Biochemist: The target is single-stranded DNA-binding protein: MSGSVNKVILVGNLGKDPEVRRGQSGAKIVSFSLATSDTWNDRVSGERRERTEWHRIVIFNDRLADLAESFLRKGRKVYLEGALQTRKWTGQDGTENYTTEVIVDRFRGELVLLDSRPEGETQF

The starting nanobody, numbered sequentially rather than by an antibody scheme, is: EVQLVESGGGLVQAGGSLRLFCAASGFTISNRIMAWLRQAPGKRREWVALIVTESLALYADSVKDRFTISRDNAKNTVSLQMNSLKPEDTAIYFCARKTDSGHLLWGQGTQVTVSS

Folding the sequences together gives this model.
Amino acid sequence: MSGSVNKVILVGNLGKDPEVRRGQSGAKIVSFSLATSDTWNDRVSGERRERTEWHRIVIFNDRLADLAESFLRKGRKVYLEGALQTRKWTGQDGTENYTTEVIVDRFRGELVLLDSRPEGETQF
Amino acid sequence: EVQLVESGGGLVQAGGSLRLFCAASGFTISNRIMAWLRQAPGKRREWVALIVTESLALYADSVKDRFTISRDNAKNTVSLQMNSLKPEDTAIYFCARKTDSGHLLWGQGTQVTVSS
């Protein structure tokens, strides 16, 4: 493992409410889609353009999975740190498929809620 | 006791600059994710800037290239340099730290008012 770096940092918004499932050990696993967007002005037309990338996030870290299940909802903004992992799977028709995910490790990773905290928040 | 005390707010003309300070007590800011949030009248509190490491800072699109977050570990302070201020930057600005649970915990805030 030494001599390489596999680290992803994302700030984006959830596309849907997180999905929760249990692994073989009974450990909680939380997944969701995260959108990141780039905006620019078209050089020719001057029109504002936007490109959105969707990232599959899978949280294996117990404490961060609990945080995500409890507080993440569609549209919420987060900062996260994880690693890329590409898995191969075979479709019903025998087609090989590849899915790249951002994995928030059981031992490493970060998840920070960038939206206002619901508890203790004061409206003015 | 953990406290975050913001200062440096005030009234400034559009196009001007202002520097906010956040003094932390009851903990050290070293190696902590620290942030600035703001809340404009009638709006939800939103994040403005996040400082992750000495060399990694992230900004909301609305303030990118105009605001700079930095930290001073020796003084245990975080600051926010705000340049090219606009009336829409008018808000109460809050210093925040990441808690172990991933939430942000913020101070009382300092008012910034940008006049046209």

Structural biologist: All the structures and binding outcomes here are computed predictions, not measurements.

Biochemist: What does L104I do in the binder's CDR3?

Structural biologist: It is disfavored by the calculation. Leu104 rests against the target's Val112, whereas with isoleucine the binder has no reliable placement. Both are hydrophobic, so branching nearer the backbone may be what fits poorly.

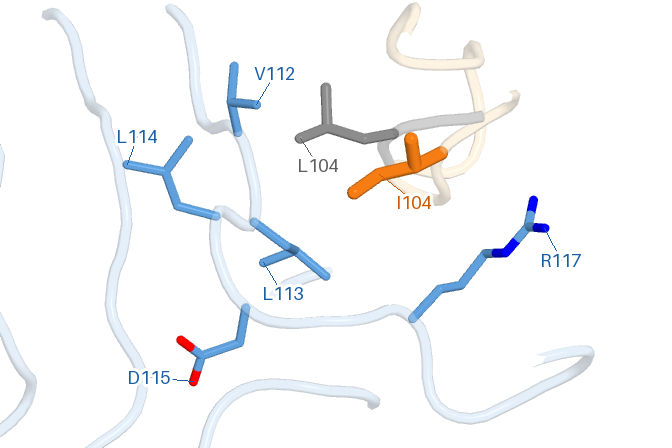
L104I overlaid on the earlier pose near target Val112 and Leu114, with the old side chain gray, the new one orange and target residues blue. In every panel, a dashed line is a polar contact in that particular model; the text counts only contacts that most of the models share.

Biochemist: And N31G, in CDR1?

Structural biologist: The calculation is essentially indifferent. Neither asparagine nor glycine makes a lasting contact with the target, so there seems little to lose or gain. We keep Asn31.

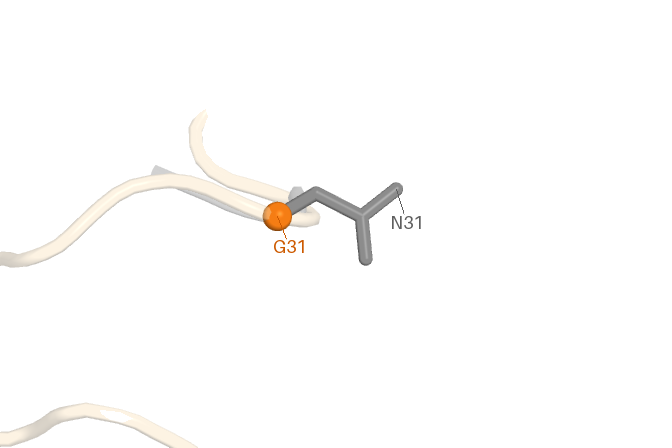
N31G, with no target residue close enough to draw.

Biochemist: What about D100Y, in CDR3?

Structural biologist: That mutant is strongly disfavored. Asp100 only grazes the target's Arg63, yet with tyrosine no dependable binding arrangement emerges. Trading a small acid for a bulky neutral ring may be costly beside a positive charge.

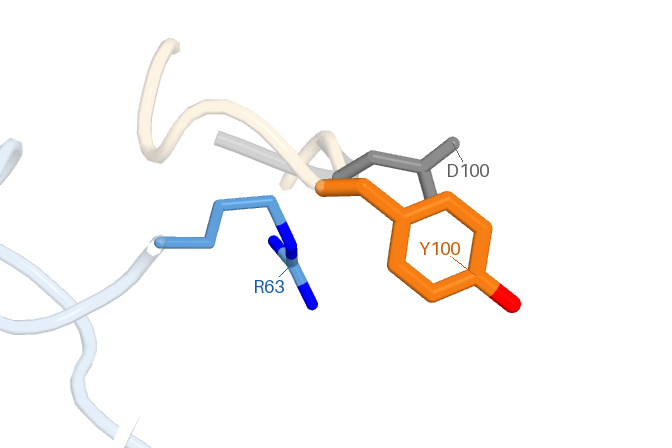
D100Y overlaid on the earlier pose near target Arg63.

Biochemist: Next door, how does S101M fare?

Structural biologist: It comes out about level. Ser101 brushes the target's Leu67, while methionine lies along the target's Arg63 instead. The added contact brings no predicted benefit, and the starting sequence remains the working design.

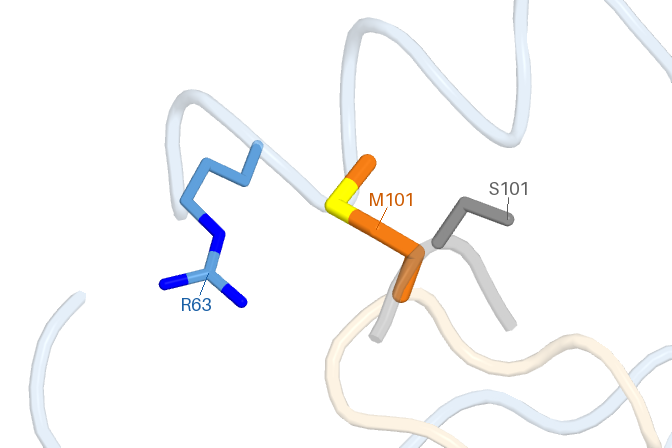
S101M beside target Arg63.

Biochemist: Suppose position 104 takes a charge, with L104E?

Structural biologist: The calculation disfavors it heavily and cannot place the binder with confidence. Glutamate puts a carboxylate where leucine meets the target's Val112, and a nonpolar neighbor probably offers nothing to repay the loss of water around that charge.

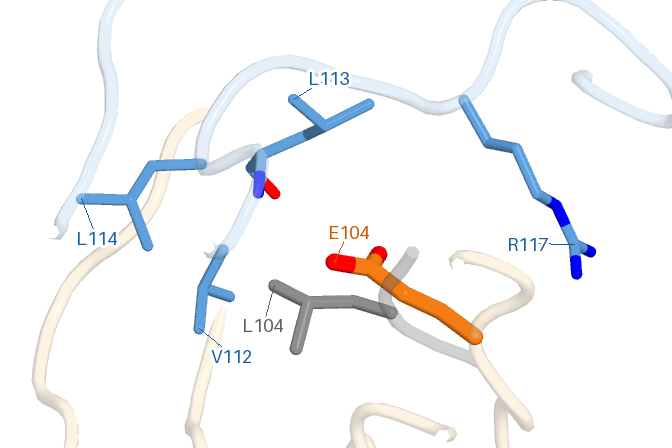
L104E overlaid on the earlier pose near target Val112, Leu114 and Arg117.

Biochemist: What happens with H103L, also in CDR3?

Structural biologist: It is favored, and becomes the working design. His103 sits against the target's Leu67, Phe71 and Arg117. Leucine keeps the first two and exchanges Arg117 for Leu113, so its partners are all hydrophobic, which plausibly suits it better than a polar ring. The binder's Leu104 also gains contact with target Leu114, although framework Arg45 loses a backbone hydrogen bond to target Ser116.

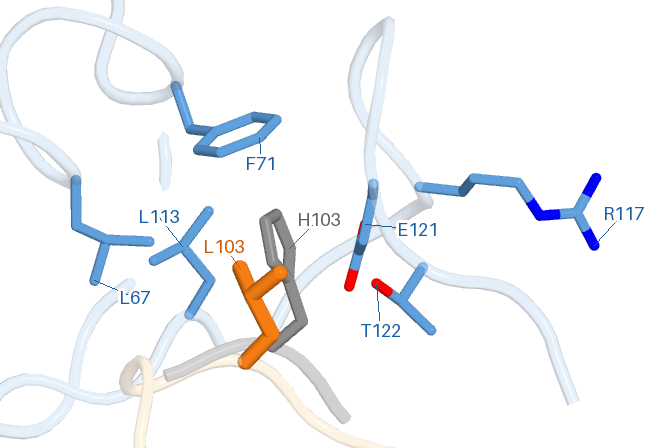
H103L among target Leu67, Phe71, Leu113 and Arg117.

Biochemist: On that background, what of S101H/L104P/L105A?

Structural biologist: Together they are strongly disfavored, and the binder's position becomes uncertain. In the working design, Ser101 skims the target's Arg63, Leu64 and Leu67, Leu104 lies against Val112 and Leu114, and Leu105 just reaches Thr122 and Phe124. Proline could distort the loop as well as remove leucine's contacts, but no single substitution can be blamed.

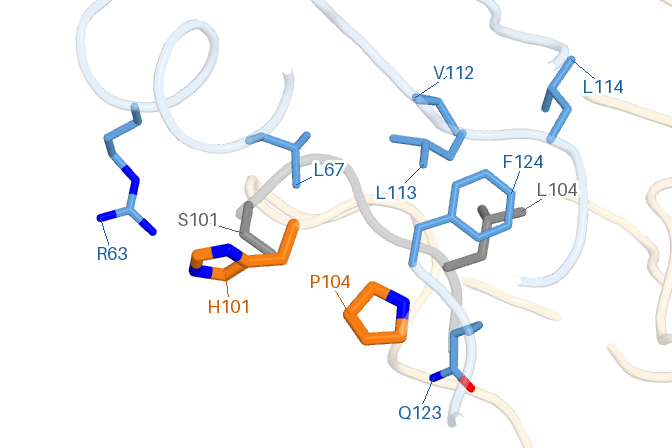
S101H and L104P near target Arg63, Leu67, Val112 and Leu114.

Biochemist: How about the isomer swap L103I?

Structural biologist: The calculation disfavors it by a wide margin. Where Leu103 engages the target's Leu67, Phe71 and Leu113, isoleucine retains only a glancing touch on Leu67. The binder's Ile33 also comes away from target Tyr79. Shape evidently matters here along with hydrophobicity.

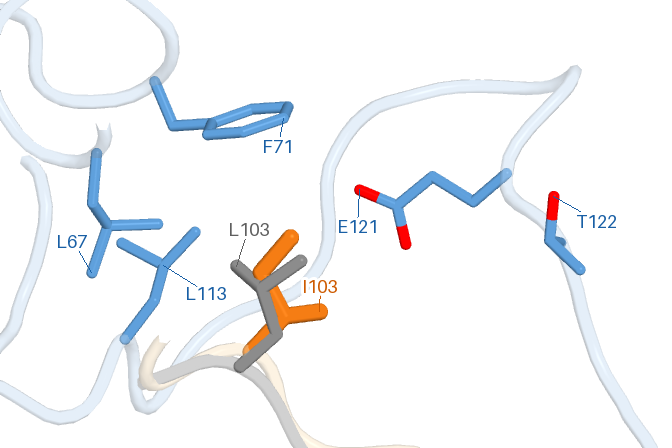
L103I near target Leu67, Phe71 and Leu113.

Biochemist: Moving to CDR2, what does L58D do?

Structural biologist: It is sharply disfavored. Leu58 leans on Tyr79, in a target strand, and the aspartate mutant has no convincing docked position. A short, charged side chain is probably a poor replacement for a hydrocarbon covering an aromatic ring.

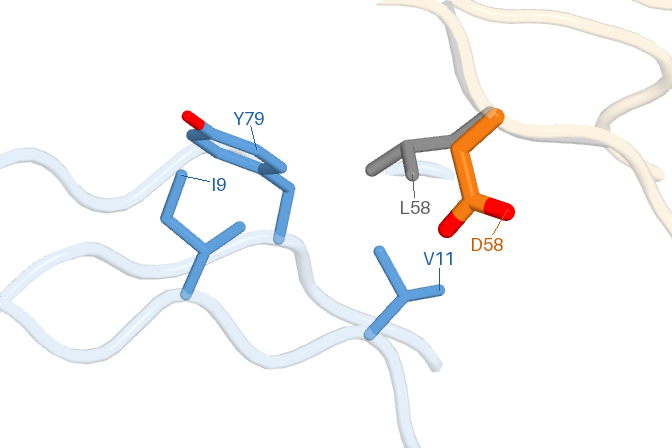
L58D overlaid on the earlier pose near target Ile9, Val11 and Tyr79.

Biochemist: And D100E/G102L/L104S in CDR3?

Structural biologist: The combination is disfavored, and the binder shifts on the target. Glu100 forms a salt bridge with target Arg63, replacing Asp100's backbone hydrogen bond to it. Gly102 has a backbone hydrogen bond with target Leu113, whereas Leu102 presses against Leu113 and Phe71. Ser104 gives up leucine's contacts with target Val112 and Leu114.

The binder's Ser101 now meets target Leu67 and Leu111 and hydrogen-bonds to the latter's backbone, but Leu103 leaves Leu67 and Phe71, and Ile33 leaves Tyr79. The gains apparently fall short of the losses, so we still carry only H103L.

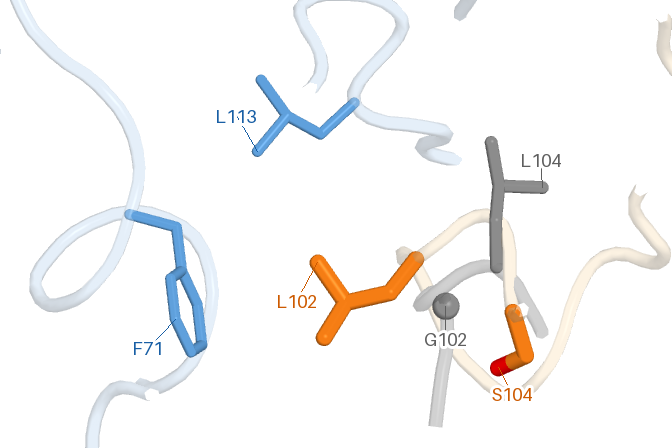
G102L and L104S near target Phe71 and Leu113, with the old binder overlaid on the new pose.

Biochemist: What about an aromatic ring at 103, with L103F?

Structural biologist: The calculation strongly disfavors it and finds no trustworthy arrangement. Phenylalanine may be too large or rigid for the space leucine occupies among the target's Leu67, Phe71 and Leu113. Histidine's smaller ring is accommodated there, though less well than leucine.

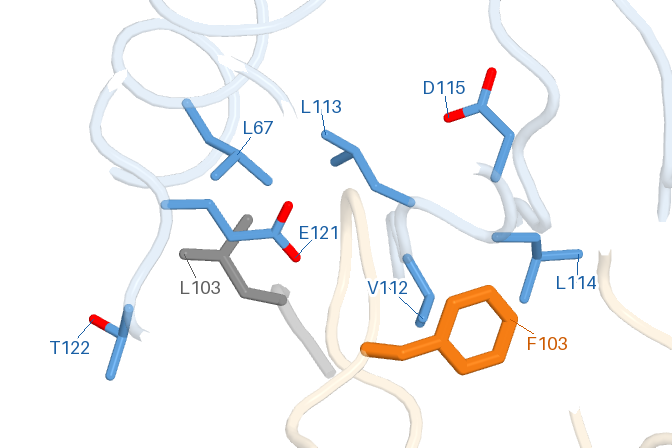
L103F overlaid on the earlier pose near target Leu67 and Leu113.

Biochemist: How does I33R/L58V/K98T do, with a substitution in each CDR?

Structural biologist: It is disfavored. Ile33 contacts the target's Tyr79 and Glu110. Arg33 keeps Tyr79, adding a hydrogen bond to it and a salt bridge with Glu81, but brings its charge near the target's positive Lys7. Val58 meets target Val11 instead of Tyr79. Thr98 keeps Lys98's contact with target Val112 but loses Glu110, salt bridge included. The binder's Leu103 also slips off target Phe71. Any of these losses, or the charge repulsion, could contribute.

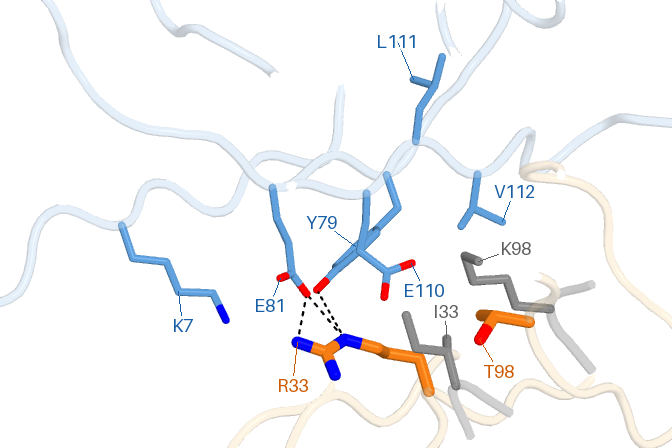
I33R and K98T near target Lys7, Tyr79, Glu81, Glu110 and Val112.

Biochemist: What does S101Q do by itself?

Structural biologist: It is heavily disfavored, leaving the binder without a credible placement. Ser101 has only light contact with the target's Arg63, Leu64 and Leu67. A longer polar group may sit badly by those leucines, but such faint contacts don't explain so large an effect.

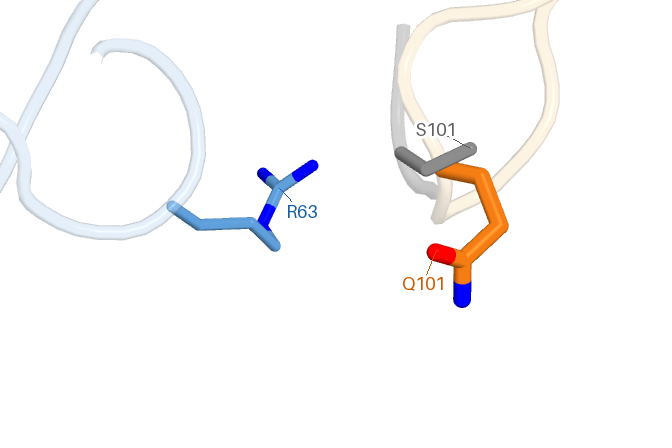
S101Q overlaid on the earlier pose near target Arg63.

Biochemist: And S101I/G102L/L104S?

Structural biologist: This mutant is favored by the calculation and becomes the working design, with H103L retained. The binder shifts. Unlike the lightly touching serine, Ile101 nestles against the target's Leu67, Phe71 and Leu111, and it takes over Gly102's backbone hydrogen bond with Leu113. Leu102 covers target Phe71 and Leu113, while Ser104 lets go of Val112 and Leu114.

The binder's Asp100 gains a salt bridge with target Arg63 and contact with Leu67, and Arg45 regains its bond to target Ser116. Meanwhile, binder Ile33, Trp47 and Leu103 lose target Tyr79, Val11 and Leu67, respectively. The loop seems to hand the hydrophobic patch to positions 101 and 102, which may be why Leu104 can now be spared.

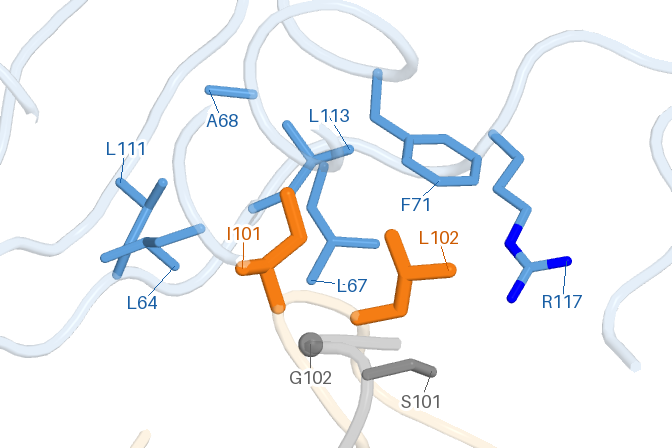
S101I and G102L near target Leu67, Phe71, Leu111 and Leu113, with the old binder overlaid on the new pose.

Biochemist: What if serine returns, with I101S?

Structural biologist: The calculation disfavors the reversion. Serine keeps the target's Leu67 and Leu111 and the backbone bond with Leu113, and even adds a hydrogen bond to Leu111's backbone. However, it loses Phe71, and the binder's Arg45 loses its bond to target Ser116. This isolates a contribution from Ile101, probably through fuller hydrophobic contact.

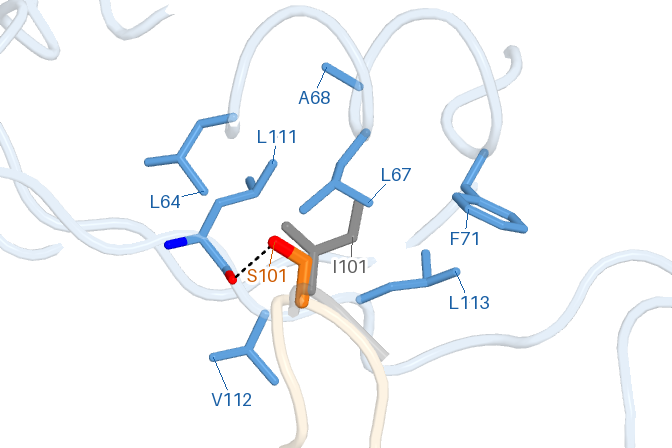
I101S near target Leu67, Phe71, Leu111 and Leu113.

Biochemist: And if glycine returns instead, with L102G?

Structural biologist: That is disfavored by a large margin. The contacts with target Phe71 and Leu113 vanish, leaving a faint touch on Phe124, and the binder's Arg45 again loses target Ser116. In this arrangement Leu102 matters in its own right, presumably by covering nonpolar surface that glycine cannot.

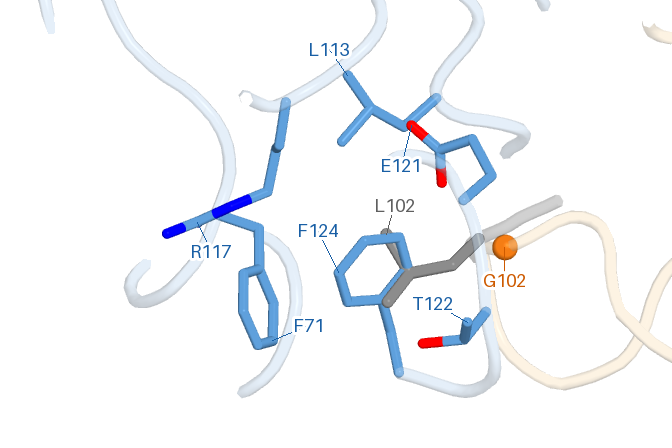
L102G near target Phe71, Leu113 and Phe124.

Biochemist: What does L105S do?

Structural biologist: The calculation disfavors it strongly, and no reliable placement remains. Leu105 has no persistent target contact in the working design, so the contacts don't explain this. It might help support the shape of CDR3.

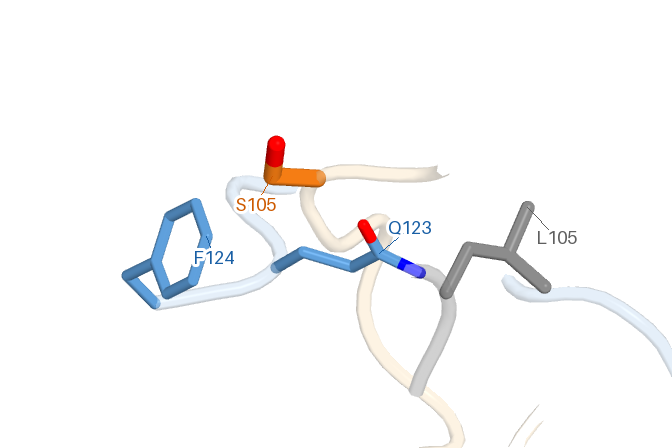
L105S overlaid on the earlier pose near target Gln123 and Phe124.

Biochemist: Which design is best overall?

Structural biologist: The one carrying S101I/G102L/H103L/L104S. The calculation favors it greatly over the start, although its predicted interface is only moderately confident. Its sequence is: EVQLVESGGGLVQAGGSLRLFCAASGFTISNRIMAWLRQAPGKRREWVALIVTESLALYADSVKDRFTISRDNAKNTVSLQMNSLKPEDTAIYFCARKTDILLSLWGQGTQVTVSS

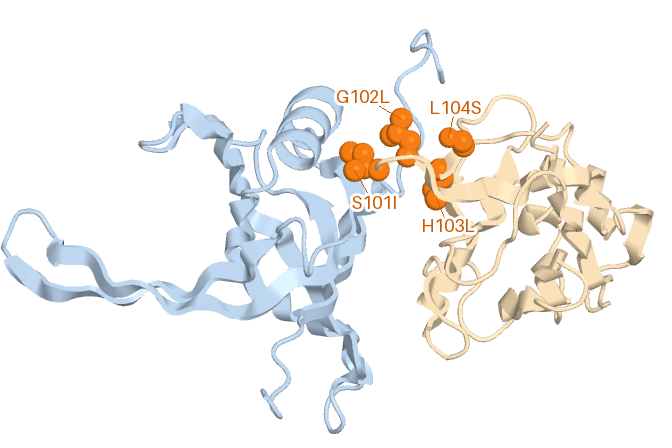
The whole final complex, with the target pale blue, the binder pale orange and side chains that differ from the start as orange spheres.

Biochemist: So what does this target want from a binder?

Structural biologist: The predictions favor aliphatic side chains on the patch formed by the target's helical Leu67 and Phe71 and strand residues Leu111 and Leu113. The binder's Ile101 and Leu102 fill that role, with a backbone hydrogen bond from position 101 to Leu113, while Leu103 now rests on target Val112. Alongside, the favored design pairs its acidic Asp100 with target Arg63 and its basic Lys98 with target Glu110.

Hydrophobic residues carry the rest. Binder Leu50, Val52 and Leu58 cover target Tyr79, and Trp47 lies against target Lys77 and Leu114.

The predictions argue against aspartate at binder position 58, tyrosine at 100, glutamine at 101, and shrinking Ile101, Leu102 or Leu105 to serine or glycine. Before the loop shifts, they also disfavor isoleucine or phenylalanine at 103 and isoleucine or glutamate at 104. Serine at 104 appears in a favored design only alongside Ile101 and Leu102, so the calculation rewards side chains whose shapes fit the loop's arrangement as a whole.